Client: The target is a DUF2267 domain-containing protein from Hyphomicrobiales: MNEIISRIAAAAGISEETALEAVTIILNFLKKDGPQEEVDKVIAAMPGAENLVSAEERGGGMLGNMLGGAMGAMGALNKLTSAGLDMGEIQTVTRELVKVAREHAGDEIVDKVIDGIPGLGQIV

The starting antibody Fv, numbered sequentially along VH and along VL, is: VH: QVQLVQSGGEVKKPGASVKVSCKASGYTSTFYIISWVRQAPGQGLEWMGWIMPAFGASNYEQKFQGRVTMTTDTSTGTAYMELRSLTSDDTAVYYCARQDLGNVVPGSSFENLVWGQGTTVTVSS VL: DIQLTQSPDSLAVSLGERATINCKSSQSLQARGRDRNLLAWYQQKPGQPPKLLIYWASIRASGVPDRFSGSGSGTDFTLTISSLQAEDVAVYYCQQHNFERTTFGGGTKVDIK

Co-folded model of the target and the binder:
């Protein structure tokens, strides 16, 4: 995971701390709103990625707004901008993360993840 | 050159509806946000809501929830804002604003925002 | 919900003098892990749409004269016009931006004394 974060940080021109937070937000968005089986395979294939899928998913179902749906993308974008990323940085992080995911999990599974979220293919 | 051109001014009676159009030209991206903002005479800017068509997502300001609908026609590059059950308090200039989110580079996000020229809606009996 | 309060509502300033406009947010606008605040300033002249002046509290948009500057962090922000020119007569708005909801301040009218 450290090498993955360093690569993504370099690509986007951001700190490793910011890249780690951004990747964490993106992976949790995919876990929540993406096709579950395919997302789980991608997370399992990337070293240390499972550690970034937060306890929020464990507790959130009891606290929360379980009806997120299409609003999940807006929430993720809001979290990313609150973490200090602009839209170009968000796109670069997302594209580089997708490249890393393809290297570890293969194109077919990653394509299914992208196709399973309306609009995501326009970012990558 | 990226431009937003809005429909012409309208005069409406209380209880009617208005649908303002906002046509984009010069854009190639399908990943964008359209915001609608109004300004009553002598008053400040009031955000009404926004849509992000690529994700099928929208959010309306609470006071407009239930009487506003924001849509797009991707084949013509046109966004629409319809406001129903008009009262004299809805007399305002209505602006659309578009921010492209696709194919941007780090550091450029806010400079991609473009505003339409505004559409005056007058509600009077 | 985030509320933005601008002060003053209006001010009159002599040509070449400093104009100072304040904006206070009900919640912090500072991003985590960065010195980046999610606040913008707009200029609006009569009959025109708003024009972006400052984003991230302190960064001038392209083509904006260097007499315009933004400062502040967290909840308290300032727009400064260091030497007021005739073309700066306008209403100025602060704006907070997030992808769930956007808020404008009430505006500050700047006139020549």
């Amino acid at each position: 995971m450290n090498e993955i974060i360093s690569r993504i940080a370099a690509a986007a021109g951001i700190s490793e701390e910011t890249a780690l937070e951004a990747v964490t937000i993106i992976l949790n968005f995919l876990k929540k709103d993406g096709p579950q089986e395919e997302v789980d395979k991608v997370i399992a294939a990337m070293p240390g990625a499972e550690n970034l899928v937060s306890a929020e998913e464990r507790g959130g179902g009891m606290l929360g707004n379980m009806l997120g749906g299409a609003m999940g993308a807006m929430g993720a974008l809001n979290k990313l901008t609150s973490a200090g990323l602009d839209m170009g940085e968000i796109q670069t992080v997302t594209r580089e993360l997708v490249k890393v995911a393809r290297e570890h999990a293969g194109d077919e599974i990653v394509d299914k993840v992208i196709d399973g979220i309306p609009g995501l293919g326009q970012i990558v | 050159q990226v431009q937003l051109v809005q429909s012409g001014g309208e005069v409406k009676k209380p209880g009617a509806s208005v649908k303002v159009s906002c046509k984009a030209s010069g854009y190639t991206s399908t990943f964008y946000i359209i915001s609608w903002v109004r300004q009553a005479p002598g008053q400040g800017l009031e955000w009404m809501g926004w849509i992000m068509p690529a994700f099928g997502a929208s959010n309306y300001e609470q006071k407009f929830q239930g009487r506003v609908t924001m849509t797009t026609d991707t084949s013509t590059g046109t966004a629409y804002m319809e406001l129903r059950s008009l009262t004299s308090d809805d007399t305002a200039v209505y602006y659309c604003a578009r921010q492209d989110l696709g194919n941007v580079v780090p550091g450029s996000s806010f400079e991609n925002l473009v505003w339409g020229q505004g559409t005056t809606v007058t509600v009077s009996s | 919900d985030i509320q933005l309060t601008q002060s003053p509502d209006s001010l009159a300033v002599s040509l070449g003098e400093r104009a100072t406009i304040n904006c206070k947010s009900s919640q912090s606008l500072q991003a985590r892990g960065r010195d980046r605040n999610l606040l913008a300033w707009y200029q609006q002249k009569p009959g025109q749409p708003p024009k972006l002046l400052i984003y991230w509290a302190s960064i001038r948009a392209s083509g904006v004269p260097d007499r315009f500057s933004g400062s502040g962090s967290g909840t308290d922000f300032t727009l400064t016009i260091s030497s007021l020119q005739a073309e700066d007569v306008a209403v100025y708005y602060c704006q907070q931006h997030n992808f769930e909801r956007t808020t404008f301040g009430g505006g500050t009218k700047v006139d020549i004394k």

Consultant: Every structure here is predicted, and every outcome comes from scoring those modelled interfaces rather than from measurement.

Client: What happens in the first trial, with VL p.Arg32Tyr and p.Arg36Met?

Consultant: It is far inferior to the start by the score. Both CDR-L1 arginines form salt bridges, Arg32 with target Glu21 and Arg36 with target Glu89. Tyr32 only rests against Glu21, while Met36 loses both its bridge and a hydrogen bond to the target's Gly84 backbone. Removing positive charge from this acidic surface is the likely cost.

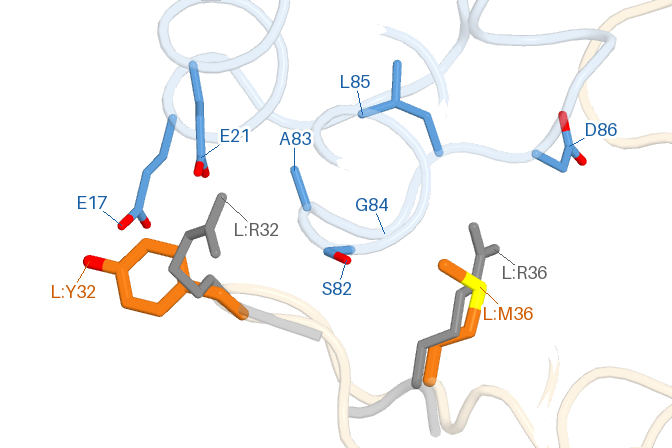
VL p.Arg32Tyr and p.Arg36Met near target Glu21, Ser82 and Gly84, with old side chains gray, new ones orange and target residues blue. In every panel, a dashed line is a polar contact in that particular model; the text follows the consensus of the predictions, so the two can differ.

Client: How about VH p.Ala57Leu with VL p.Gly33Leu and p.Phe99Met?

Consultant: By the score this is superior, and it becomes the running best. In CDR-H2, Leu57 reaches target Ala73 as well as Met74. VL Leu33 lies against target Glu21 and Ala83 and forms a backbone hydrogen bond with Ala83, where glycine had no steady contact. In CDR-L3, Met99 keeps only target Thr81 of phenylalanine's broad footprint. The leucines may outweigh that loss, but no replacement is isolated.

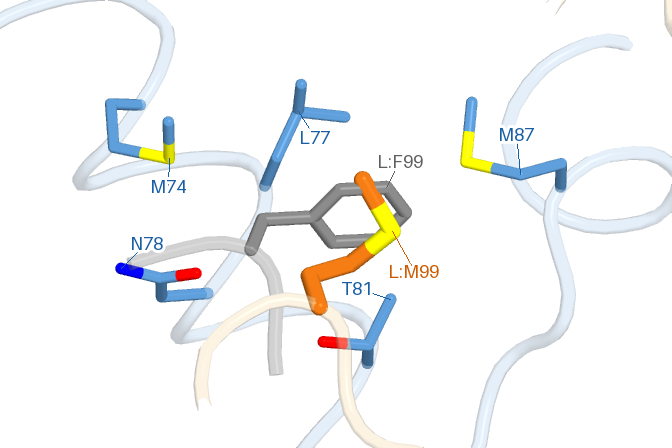
VL p.Phe99Met beside target Leu77, Asn78, Thr81 and Met87.

Client: And VH p.Ala54Trp and p.Val104Ser with VL p.Ala31Trp?

Consultant: The result is far inferior by the score, with no reliable predicted pose. In the running best, VH Ala54 meets target Gln122, VH Val104 meets target Gly88, and VL Ala31 grazes target Ser82 to Gly84. Tryptophan may be too bulky for those alanine sites.

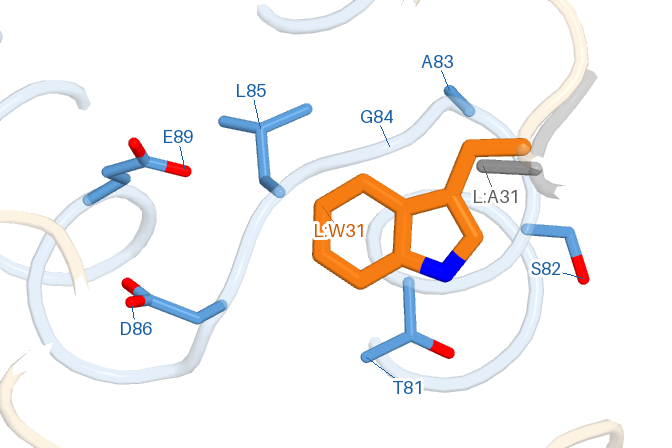
VL p.Ala31Trp near target Ser82, Ala83 and Gly84.

Client: What of VH p.Phe31Lys and p.Leu101Ala with VL p.Leu33Trp?

Consultant: It ranks far inferior by the score, and the complex cannot be modelled with confidence. VH Phe31 in CDR-H1 and Leu101 in CDR-H3 both cover target Met87 in the running best. A charged lysine and a small alanine probably strip that greasy cover, and tryptophan may crowd VL position 33.

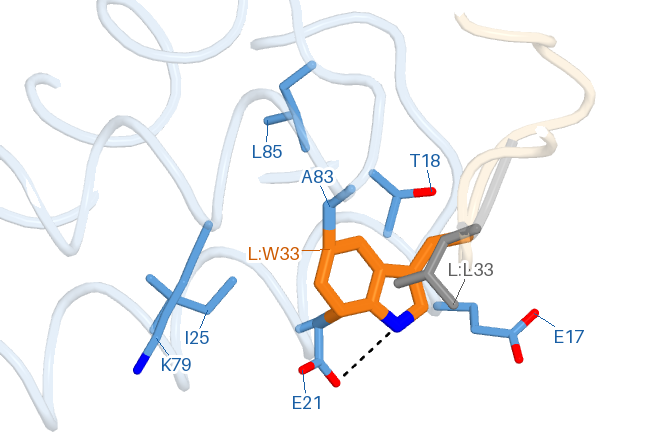
VL p.Leu33Trp near target Glu21 and Ala83.

Client: Next come VH p.Leu57Val and p.Pro106Lys with VL p.Glu100Tyr.

Consultant: The score puts it about level, so the running best stays. VH Val57 gives up target Ala73 and Met74, VH Lys106 loses proline's contact with target Gly88 and Glu89, and VL Tyr100 only brushes target Asn78. VH Phe55 and VL Met99 pick up Ala73 and Asn78 respectively, perhaps compensating.

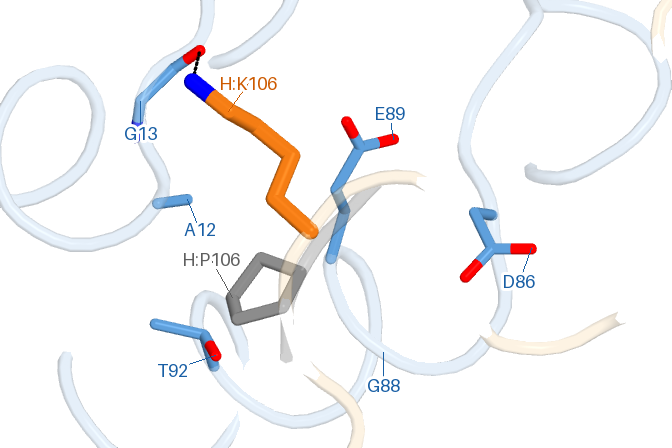
VH p.Pro106Lys near target Gly88 and Glu89.

Client: What about VH p.Leu101Phe with VL p.His97Phe and p.Glu100Leu?

Consultant: This one is superior by the score, and all three carry forward. VL Leu100 retains glutamate's contact with target Asn78 and adds Met74, so a nonpolar side chain plausibly suits that helix face. VH Phe101 stays on target Met87 but drops a backbone hydrogen bond to Gln91. Neither residue at VL 97 touches the target steadily, so contacts cannot explain any contribution there.

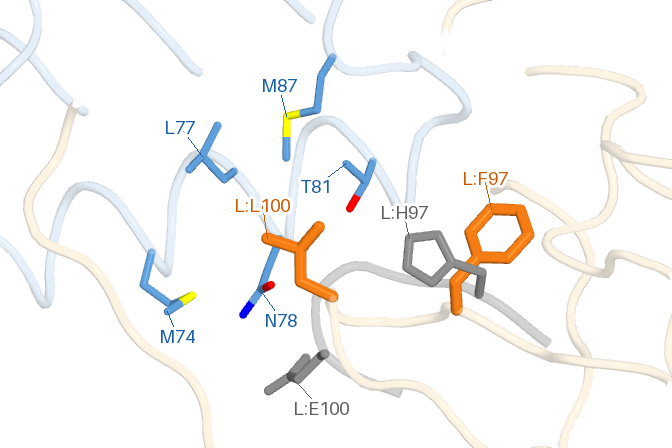
VL p.Glu100Leu and p.His97Phe with target Met74, Leu77 and Asn78.

Client: Suppose we take VH p.Pro106Ser with VL p.Arg32Pro and p.Met99Phe?

Consultant: That is roughly equivalent by the score and is not kept. VL Phe99 spreads across target Met74, Leu77, Asn78, Thr81 and Met87, where methionine hardly touched. However, VL Pro32 loses the salt bridge to target Glu21 and the backbone bond to Ser82, and VH Ser106 loses target Ala12. Gains and losses may cancel.

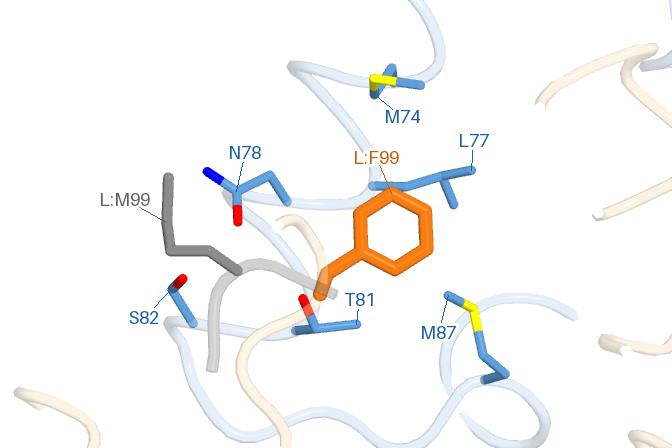
VL p.Met99Phe beside target Met74, Leu77, Asn78, Thr81 and Met87.

Client: How do VH p.Phe31Trp and p.Ser108Asp fare with VL p.Arg36Ile?

Consultant: They are inferior by the score. VH Trp31 touches the same target Met87, Gln91 and Ile123 as phenylalanine. VH Asp108 keeps the backbone bond to target Asp86 but brings like charges together, and VL Ile36 cannot bridge to target Glu89. Electrostatics is the likeliest explanation.

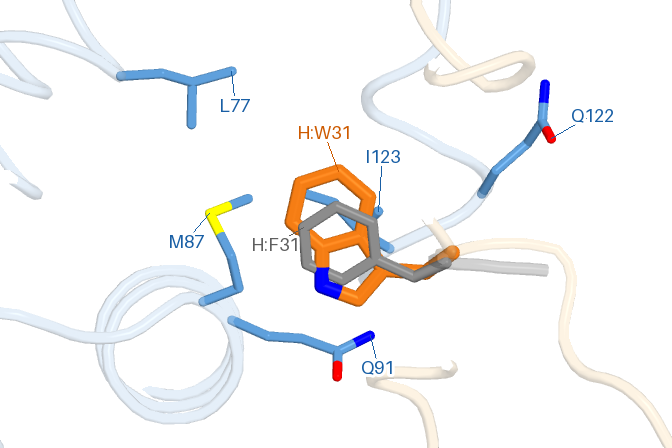
VH p.Phe31Trp beside target Met87, Gln91 and Ile123.

Client: And p.Phe31Ser, p.Trp50Ile and p.Gly107Ser, all in VH?

Consultant: They come out about even by the score, leaving the running best in place. Ser31 trades aromatic packing for a hydrogen bond to target Gln91, Ile50 loses target Met74, and Ser107 loses backbone bonds to target Asp86 and Glu89. New contacts, including a hydrogen bond from VH Asn103 to target Arg95, may make up the difference.

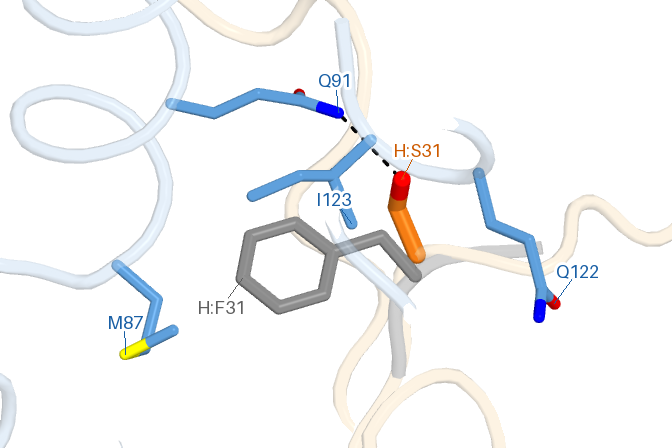
VH p.Phe31Ser near target Met87, Gln91 and Ile123.

Client: What does VH p.Ser58Thr do together with VL p.Leu38Phe?

Consultant: The pair is superior by the score and joins the running best. VL Phe38 settles against target Thr81 and Ser82, which leucine scarcely reached, while VH Thr58 skims target Met74 just as serine did. The larger ring looks the likelier contributor, though VH Phe55 also gains target Ala73 and Leu120.

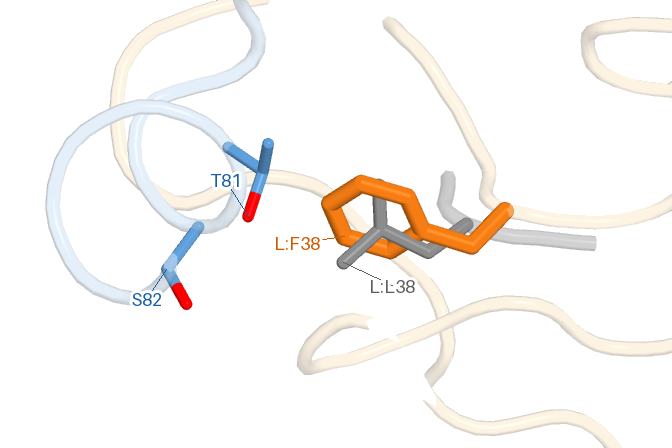
VL p.Leu38Phe beside target Thr81 and Ser82.

Client: Then VH p.Phe55Arg with VL p.Arg36Glu?

Consultant: By the score it is far inferior, and no trustworthy pose emerges. VH Phe55 had occupied a nonpolar patch of target Ala73, Gly119, Leu120 and Ile123, an unlikely home for arginine. VL Glu36 would be expected to repel target Glu89, which the original arginine attracts.

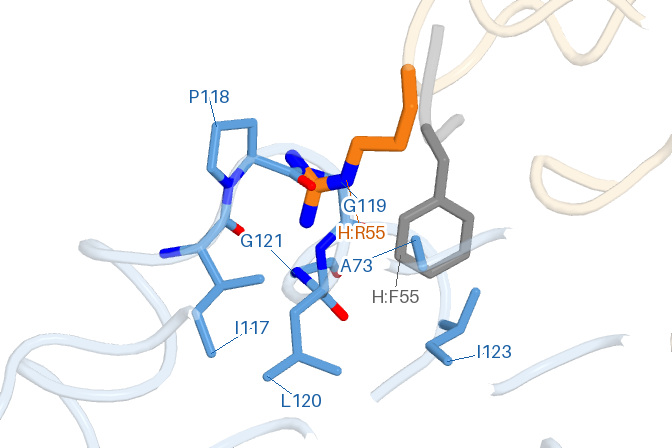
VH p.Phe55Arg laid onto the earlier design's pose, near target Ala73, Gly119, Leu120 and Ile123.

Client: What about VH p.Phe101Arg with VL p.Arg36Tyr and p.Phe38Arg?

Consultant: This combination is far inferior by the score. VH Arg101 leaves target Met87 for Gly88. VL Tyr36 preserves the hydrogen bond to target Gly84 but not the Glu89 bridge. VL Arg38 bonds to the backbone of target Thr81 yet loses Ser82. The added charges apparently cannot make up for the lost bridge and packing.

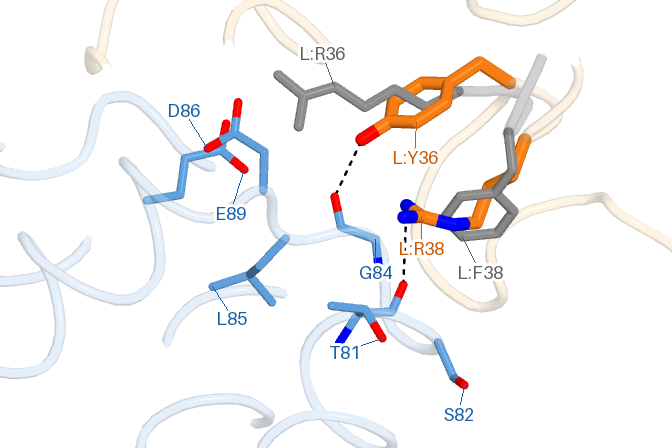
VL p.Phe38Arg and p.Arg36Tyr near target Thr81, Ser82, Gly84 and Glu89.

Client: And p.Arg32Leu, p.Leu33Trp and p.Arg34Ser, all in VL?

Consultant: The score marks it far inferior, with the binding pose left uncertain. The replacements remove the charges that pair Arg32 with target Glu21 and Arg34 with target Glu89, and add bulk between them. That probably unseats CDR-L1.

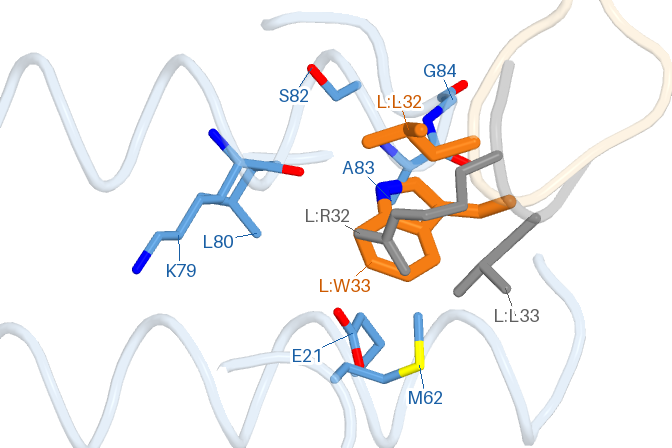
VL p.Leu33Trp and p.Arg32Leu laid onto the earlier design's pose, near target Glu21, Ser82 and Ala83.

Client: How does VL p.Arg32Asp with p.Arg36Ile turn out?

Consultant: It proves far inferior by the score. Asp32 holds the backbone bond to target Ser82 but loses the Glu21 bridge, while Ile36 merely leans on target Gly84 without bridging to Glu89. The loop's charge presumably no longer complements the target.

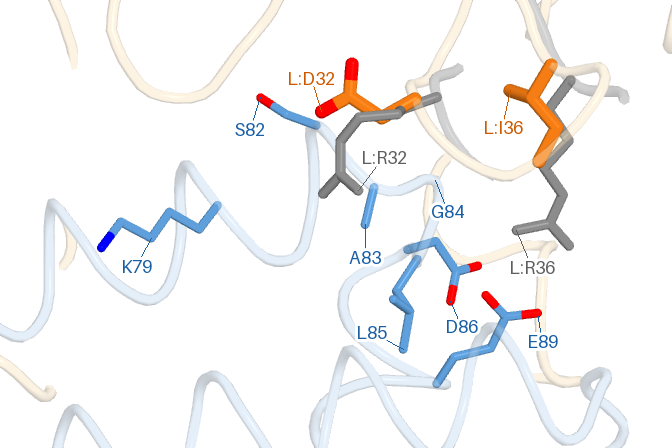
VL p.Arg32Asp and p.Arg36Ile near target Ser82, Gly84 and Glu89.

Client: Which design is best overall?

Consultant: The tenth trial's, which is far superior to the start by the score and has a confidently predicted interface. It carries VH p.Ala57Leu, p.Ser58Thr and p.Leu101Phe with VL p.Gly33Leu, p.Leu38Phe, p.His97Phe, p.Phe99Met and p.Glu100Leu: VH: QVQLVQSGGEVKKPGASVKVSCKASGYTSTFYIISWVRQAPGQGLEWMGWIMPAFGLTNYEQKFQGRVTMTTDTSTGTAYMELRSLTSDDTAVYYCARQDFGNVVPGSSFENLVWGQGTTVTVSS VL: DIQLTQSPDSLAVSLGERATINCKSSQSLQARLRDRNFLAWYQQKPGQPPKLLIYWASIRASGVPDRFSGSGSGTDFTLTISSLQAEDVAVYYCQQFNMLRTTFGGGTKVDIK

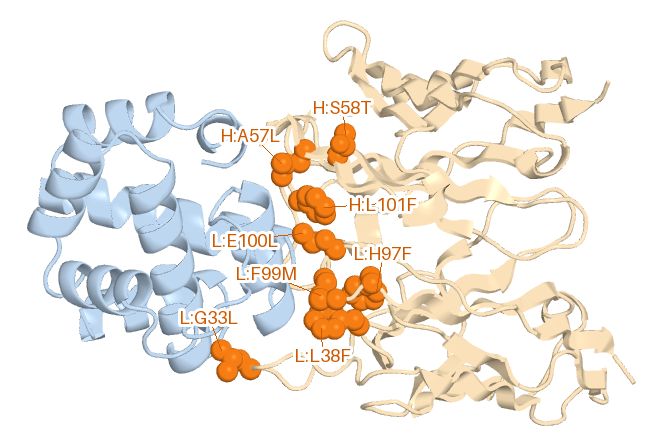
The whole final complex, target pale blue and binder pale orange, with side chains that differ from the start as orange spheres.

Client: So what does this target want from a binder?

Consultant: The predictions favor arginines at VL 32, 34 and 36, facing target Glu21 and Glu89. Every trial replacing Arg36 is inferior, though none changes it alone, whereas losing Arg32 is tolerated in one combination. They also favor nonpolar side chains: phenylalanine at VH 55 by target Ile123, VH 101 on Met87 and VL 38 on Thr81, and leucine at VH 57 by Met74, VL 100 by Leu77 and VL 33 by Ala83. VH 107 to 109 supply hydrogen bonds to target Asp86, while VH 31, 50 and 106 appear more forgiving. The predictions argue against acidic residues near the target's carboxylates, charged residues on its nonpolar patches, and tryptophan at VL 33.